Nanobody edits against the MPN domain of CPF_2399

The target was the MPN domain of the UPF0758 protein CPF_2399 from Clostridium perfringens. The site spanned several loops, a short strand and the neighbouring helices.

Target sequence: KISKPSDVAKLVLDELRMLRQEVLILINLDTKNKVISKKEIFKGGLNSSLVHPREIFREAVKDSAASIIICHNHPSGDPTPSRDDINITTRLKECGKMMGIELLDHLIIGDNRFISLKEKDIL

Starting nanobody (VHH): EVQLVESGGGLVQPGGSLTLSCAASGFTFSSSVMAWYRQAPGKKRELVAYIRRDGEPYYMDSVKGRFTISRDNAKNSVYLQMNSLRAEDTAVYYCAKWEPYGAGSYAPRREYWGQGTLVTVSS

Predicted complex (target, then binder):
């Protein structure tokens, strides 16, 4: 059950923080905030023009997600969001509202550190 | 002890300009990500802009093109130049230091905020 950003971090931090390339993980949640699935969606550099909402929401719909969380890592170790990170977050938030599958958070994983975009009021 | 002190708020007519300042102390300013937030009466606090350690800025869409965030590491200060002000920009503006979650820390990080400076945009 997911109730706070650190609950999400426990699921992904160890596997993402040491990666040499960016990886985006989709976490699908049910109506009780229990994890339905954890899926790697992209491997390689994240670019707001290349990350398309339909790829995220296709997987969310397939698993009957009530809500979603996305996570990705910065190989540099610095979890500060980039311009692209903010842009994709905003796009997914808008699409999620339209589809009825809310984006609850976006976590950015660095070396032993992470930032929650929900807690930074970007979402 | 982290201290953030905002100044520069005031009354200004629509279309006018103001520069907000934030003096920081009690931490290594040059290695920190700094941000400006605002809260209008009866509304949720919202992110306005942030600036990375190297000076790279990011702006939320509501202020992009009108506001400029900058920093002066020699003076431990961050600034918000606000141009083309509108009535909807009326708010208390807060300076903030971003703090990522650390590895092994599952307790919420303390957020560091100033006391705020009021900006009123009115005829």
């Amino acid at each position: 059950k997911i109730s706070k950003p650190s609950d999400v971090a426990k699921l992904v931090l160890d596997e993402l923080r040491m990666l040499r390339q960016e990886v985006l993980i989709l976490i699908n949640l049910d109506t009780k905030n229990k994890v339905i699935s954890k899926k790697e969606i992209f491997k390689g550099g994240l670019n707001s023009s290349l990350v398309h909402p339909r790829e995220i929401f296709r997987e969310a719909v397939k698993d009957s997600a009530a809500s979603i969380i996305i996570c990705h890592n910065h190989p540099s170790g610095d979890p500060t969001p980039s311009r692209d990170d903010i842009n994709i977050t905003t796009r997914l938030k808008e699409c999620g509202k339209m589809m009825g599958i809310e984006l609850l958070d976006h976590l950015i994983i660095g070396d032993n550190r992470f930032i929650s975009l929900k807690e930074k009021d970007i979402l | 002890e982290v201290q953030l002190v905002e100044s520069g708020g005031g009354l200004v007519q629509p279309g006018g300009s103001l520069t907000l300042s934030c003096a920081a102390s009690g931490f290594t300013f040059s290695s920190s990500v700094m941000a400006w937030y605002r809260q209008a009466p009866g509304k949720k606090r919202e992110l306005v802009a942030y600036i990375r350690r190297d000076g790279e800025p990011y702006y939320m869409d509501s202020v992009k093109g009108r506001f400029t965030i900058s920093r002066d590491n020699a003076k431990n200060s961050v600034y918000l130049q606000m141009n083309s002000l509108r009535a909807e920009d009326t708010a208390v503006y807060y300076c903030a230091k971003w703090e990522p979650y650390g590895a092994g820390s599952y307790a919420p990080r303390r957020e560091y905020w100033g006391q705020g400076t009021l900006v009123t945009v009115s005829s």

Nothing here was measured: every structure and every effect on binding is a prediction. Residues are numbered sequentially along each chain, not by an antibody scheme. Each mutant was made from, and compared with, the best design so far.

The first mutant combined Trp98→Phe and Tyr101→Arg in CDR3. Trp98 had rested against target Pro81 and Lys120, while Tyr101 had packed against and hydrogen-bonded to target Phe114 (backbone to backbone) and Glu119. With these edits, the binder's predicted hold loosened greatly. No reliable pose emerged, and the two effects could not be separated.

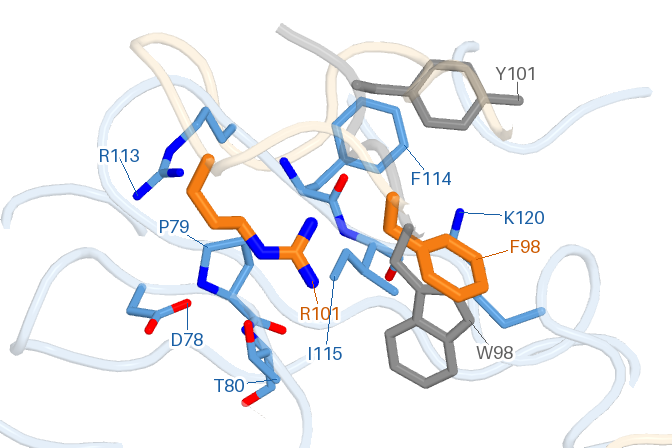
Trp98→Phe and Tyr101→Arg overlaid on the starting pose near target Phe114 and Lys120, with old side chains gray, new ones orange and target residues blue. Throughout, dashed lines are the polar contacts of just the one model drawn; the text follows the consensus of the predictions, so the two can differ.

Glu99→Gly changed a CDR3 residue whose backbone hydrogen-bonded to target Lys120. The bottom line was poorer predicted binding, with an uncertain pose. Glycine can make the same backbone bond, so its flexibility may have unsettled the loop.

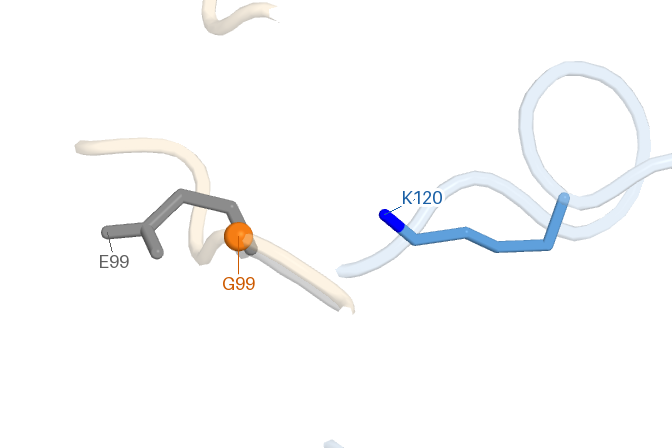
Glu99→Gly beside target Lys120.

Trp98→Tyr with Tyr101→Arg again replaced the rings lying against target Pro81, Lys120, Phe114 and Glu119. The pair made predicted binding much weaker and gave no dependable pose. A hydroxyl on the smaller ring at 98 evidently could not rescue the combination.

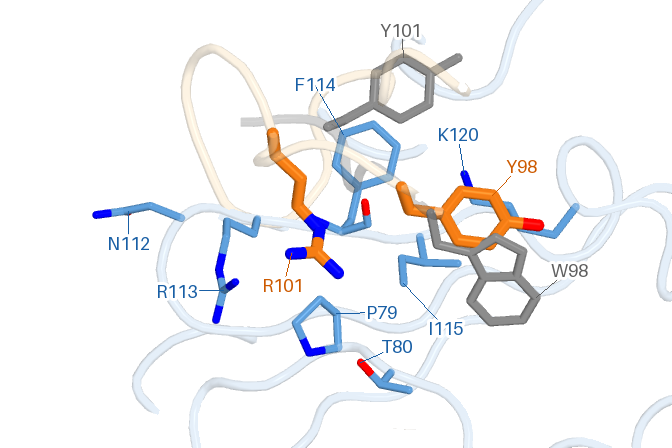
Trp98→Tyr and Tyr101→Arg overlaid on the starting pose near target Phe114, Ile115 and Lys120.

Next, Trp98→Tyr came with Arg52→His in CDR2. Arg52 had formed a salt bridge with target Asp78 and hydrogen bonds to the backbone of target Thr80 and Pro81. With both edits, the modelled grip loosened sharply. The new contacts were unclear, but both replacements were smaller and may have fallen short of the target.

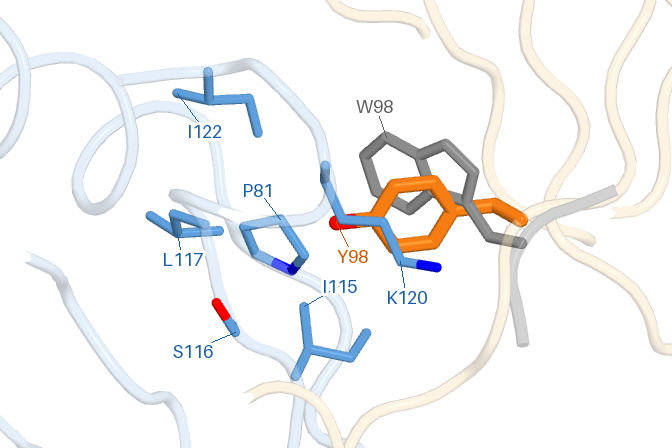
Trp98→Tyr overlaid on the starting pose near target Pro81, Ile115 and Lys120.

Val33→Leu enlarged a CDR1 side chain that sat against target Thr80. The result was poorer predicted binding. The binder could not be placed with confidence; perhaps leucine fitted the space less well than compact valine.

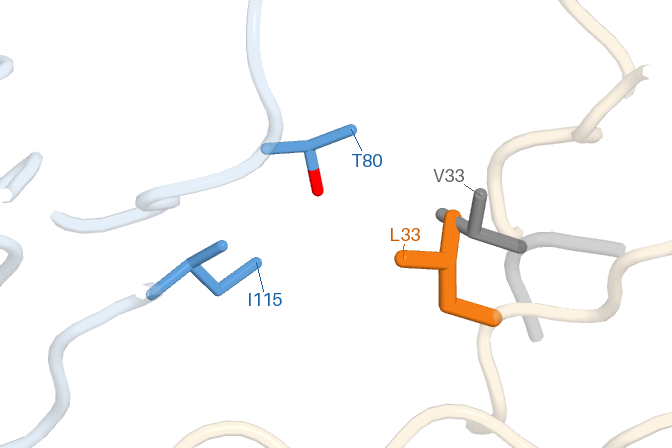
Val33→Leu near target Thr80 and Ile115.

Tyr50→Trp was paired with Ala103→Asp. In CDR2, Tyr50 had touched target Pro81 and Ile86 and hydrogen-bonded to the Pro81 backbone. In CDR3, Ala103 had packed against target Asn112 and shared a backbone hydrogen bond with it. The edits made predicted binding little different and were not kept. Trp50 traded the Pro81 contacts for target Ile122, Asp103 retained only the backbone bond, and binder Leu47 and Tyr106 gained packing. Gains and losses plausibly cancelled.

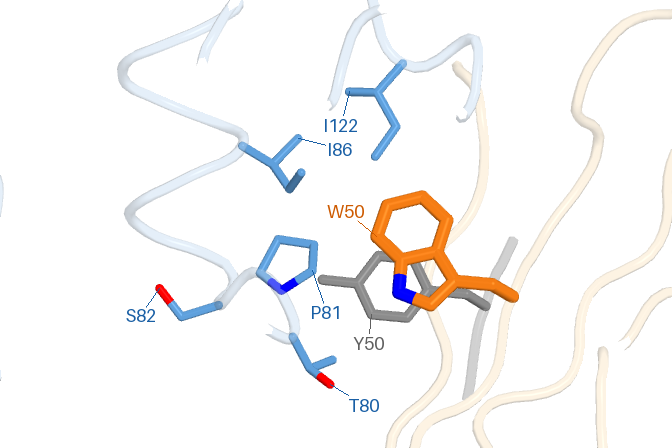
Tyr50→Trp among target Pro81, Ile86 and Ile122.

Tyr101→Met, on its own, removed the ring that met target Phe114 and Glu119. With this edit, the computed hold loosened greatly, and no trustworthy pose remained. Methionine is hydrophobic but has neither a flat ring nor a hydroxyl, suggesting that one or both mattered. Losing them could also account for the mutants carrying Arg101.

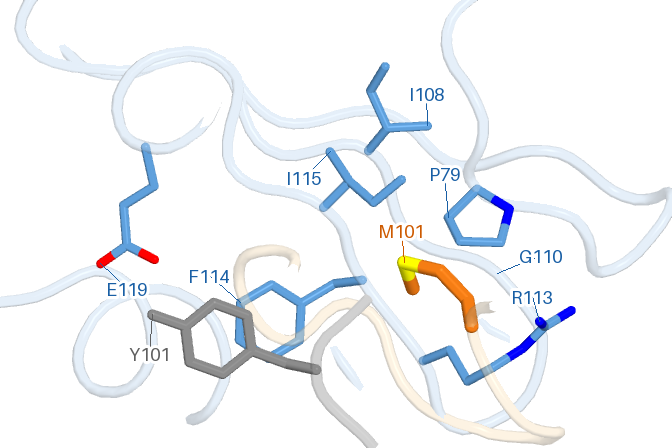
Tyr101→Met overlaid on the starting pose near target Phe114 and Glu119.

Arg52→Glu reversed the charge facing target Asp78, while Gly102→Ala added a methyl to a CDR3 residue that only grazed target Asn112. The bottom line was poorer predicted binding, without a settled pose. Repulsion between Glu52 and target Asp78 was a plausible cause, though neither edit was isolated.

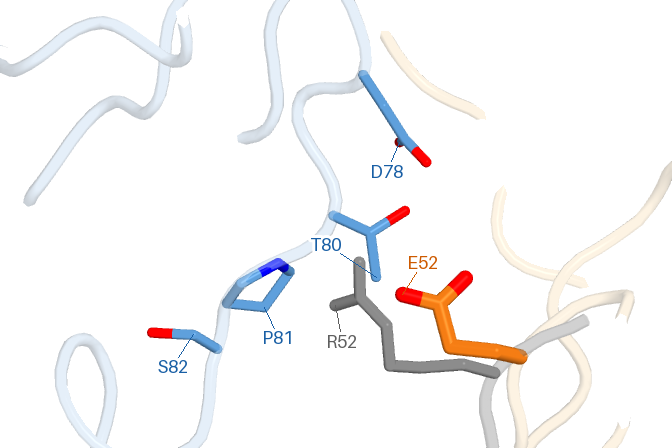
Arg52→Glu near target Asp78, Thr80 and Pro81.

Pro57→Tyr in CDR2 and Ala103→Tyr changed residues whose backbones hydrogen-bonded to target Arg83 and Asn112, respectively. They left expected binding about the same and were dropped. Tyr103 reached target Leu13 and Arg17 and hydrogen-bonded to target Asp14. However, Tyr57 only brushed Arg83 and binder Arg52 lost its bonds to the target backbone, which may have offset the gain.

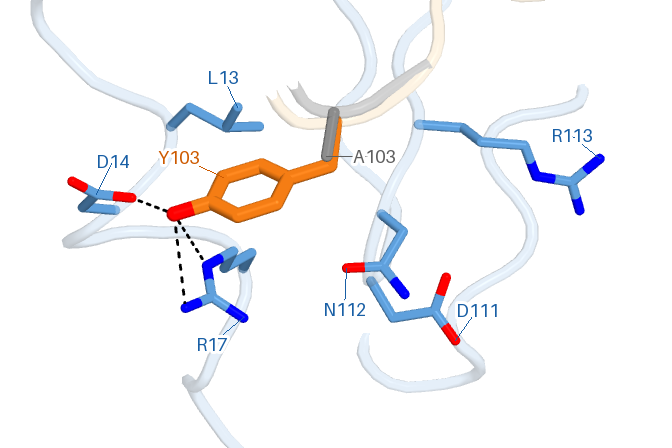
Ala103→Tyr near target Leu13, Asp14, Arg17 and Asn112.

Arg52→Gly removed the side chain paired with target Asp78, and Trp98→Arg replaced the ring against target Pro81 and Lys120. With these edits, the predicted hold became far looser. No convincing pose was found, but a positive charge beside target Lys120 seemed a poor substitute for a broad aromatic surface.

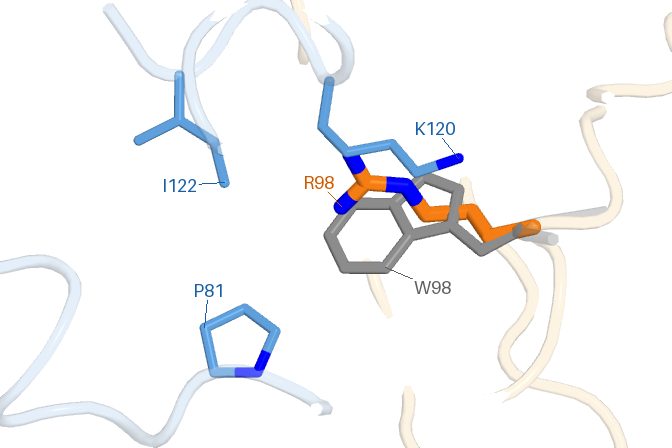
Trp98→Arg overlaid on the starting pose near target Pro81, Lys120 and Ile122.

Tyr58→Ile, still on the starting design, replaced a CDR2 ring lying against target Arg83 and Ile86. The verdict was improved predicted binding, and this became the best design so far. Ile58 only skimmed those residues, binder Glu99 lost its backbone bond, and binder Arg109 came near the like-charged target Lys120. These contacts did not explain the gain.

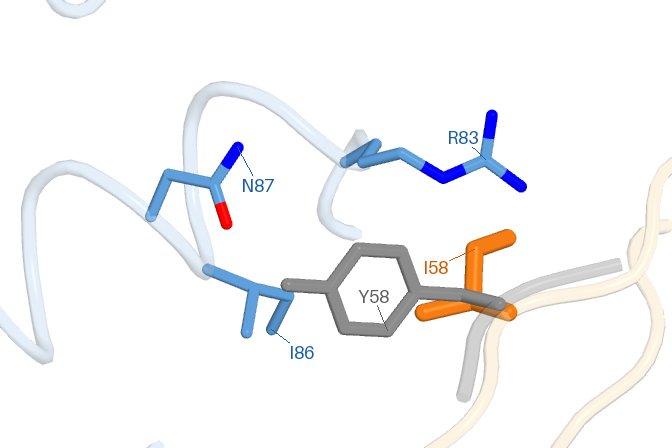
Tyr58→Ile near target Arg83, Ile86 and Asn87.

Arg52→Thr and Gly102→Asp followed. In the Ile58 design, Arg52 still bonded to the backbone of target Thr80 and Pro81 but lacked its salt bridge, and Gly102 grazed target Asn112. The pair made predicted binding stronger, and both edits were carried forward. Neither new residue made much contact, but binder Glu99 regained its bond to target Lys120, framework Tyr37 packed against that lysine, and binder Ala103 reached target Leu13. The benefit may have come from the neighbours settling closer.

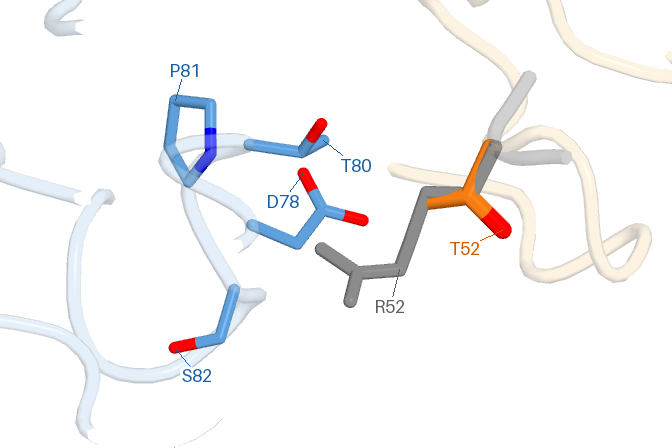
Arg52→Thr near target Asp78, Thr80 and Pro81.

Arg53→Tyr came with Trp98→Phe. In CDR2, Arg53 had formed a salt bridge with target Asp78 while lying near target Arg113, and Trp98 still met target Pro81 and Lys120. With the two edits, the modelled hold loosened. Phe98 kept those partners and added target Ile115, but Tyr53 hardly reached Asp78. Target Lys120 also lost its packing with binder Tyr37 and a salt bridge with binder Glu111. The lost charge pairs probably contributed.

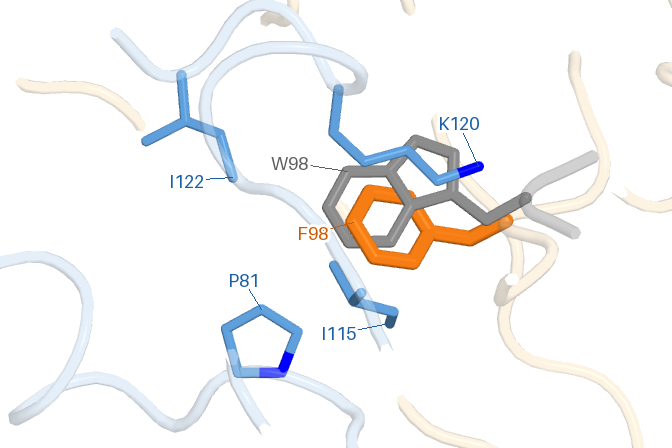
Trp98→Phe among target Pro81, Ile115 and Lys120.

Pro100→Leu altered a CDR3 residue resting on target Arg113 and Ile115. On balance, predicted binding was essentially unaffected, so proline stayed. Leu100 added target Pro79 and binder Trp98 gained target Ile115, while binder Tyr106 left target Ser6. Proline's rigidity appeared to be dispensable here.

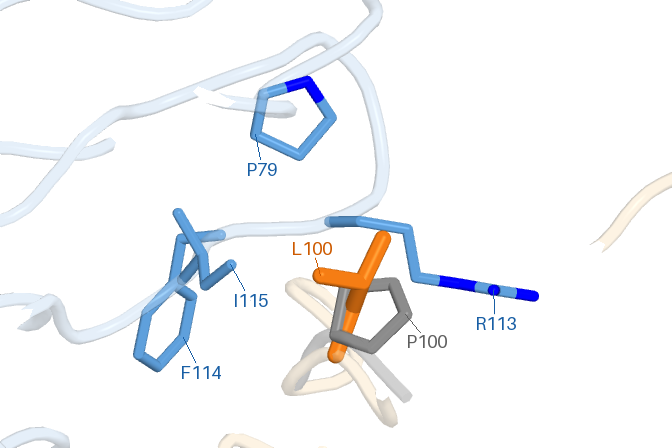
Pro100→Leu near target Pro79, Arg113 and Ile115.

Pro100→Tyr and Ala103→Ile enlarged two residues, the first touching target Arg113 and Ile115 and the second target Leu13 and Asn112. Together they made predicted binding stronger and were kept. Both held their old contacts. Tyr100 added target Pro79 and a hydrogen bond to target Thr80, Ile103 added target Arg17 and Arg113, and binder Trp98 gained target Ile115. Fuller packing and a polar contact unavailable to leucine may have helped, though neither edit could be credited alone.

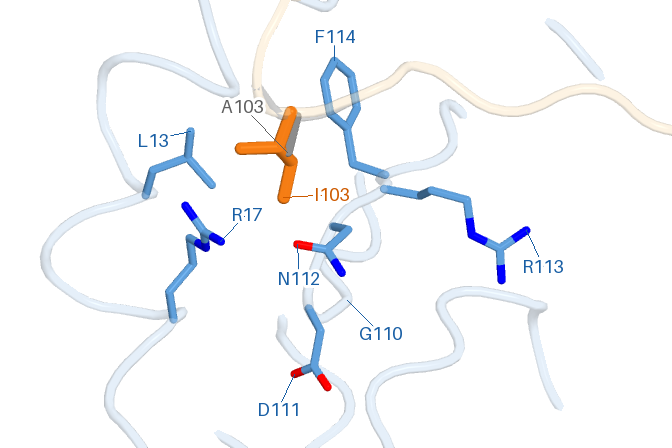
Ala103→Ile among target Leu13, Arg17, Asn112 and Arg113.

Val33→Gly removed the side chain against target Thr80. With it, the predicted hold loosened greatly. Gly33 made no lasting contact, probably leaving a gap and a more flexible CDR1. Taken with the leucine mutant, this suggested a narrow size preference.

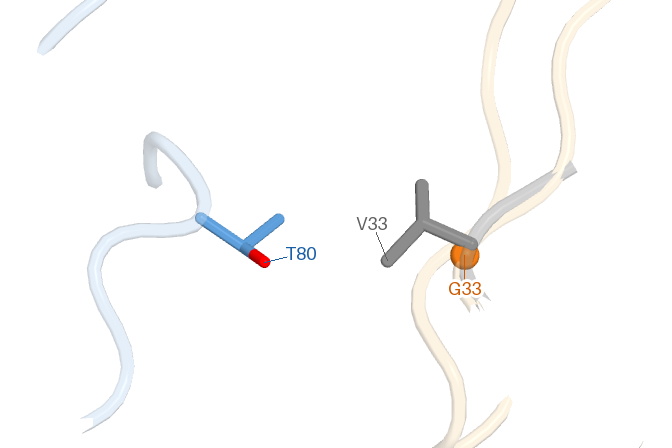
Val33→Gly beside target Thr80.

The best design overall carried Arg52→Thr, Tyr58→Ile, Pro100→Tyr, Gly102→Asp and Ala103→Ile. It was predicted to bind far better than the start, with a confidently modelled interface.

Final sequence: EVQLVESGGGLVQPGGSLTLSCAASGFTFSSSVMAWYRQAPGKKRELVAYITRDGEPIYMDSVKGRFTISRDNAKNSVYLQMNSLRAEDTAVYYCAKWEYYDIGSYAPRREYWGQGTLVTVSS

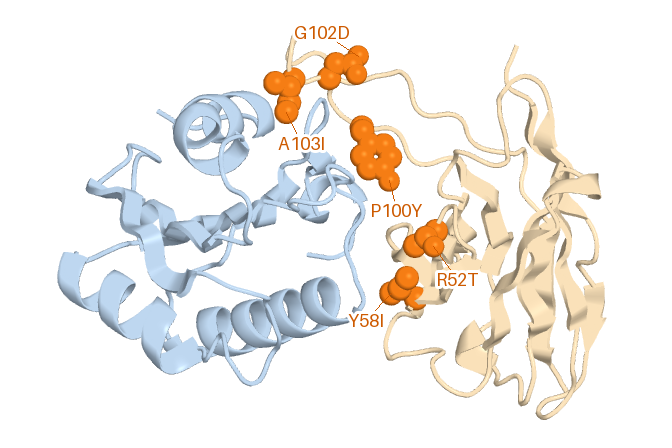
The whole final complex, with the target pale blue, the binder pale orange and the side chains that differ from the start as orange spheres.

The predictions favored an aromatic CDR3: Trp98 against target Pro81, Ile115 and Lys120, Tyr101 against target Phe114 and Glu119, and Tyr100 reaching target Thr80, together with hydrophobic Ile103 near target Leu13. Backbone hydrogen bonds from binder positions 99, 101 and 103 secured this loop, and Tyr106 lay along the target's first helix. Around target residues 78 to 86, the favored binder had compact Val33, hydrogen-bonding Tyr50, positive Arg53 and aliphatic Ile58, with small, polar Thr52 supported only in combination with Asp102. Binder Glu56 and Glu111 complemented target Arg83 and Lys120.

The predictions argued against glycine at binder position 33 or 99, leucine at 33, and loss of the tyrosine at 101. Replacing Trp98 or Arg53, or putting an acid at 52, also looked unfavorable, although that evidence came only from paired edits.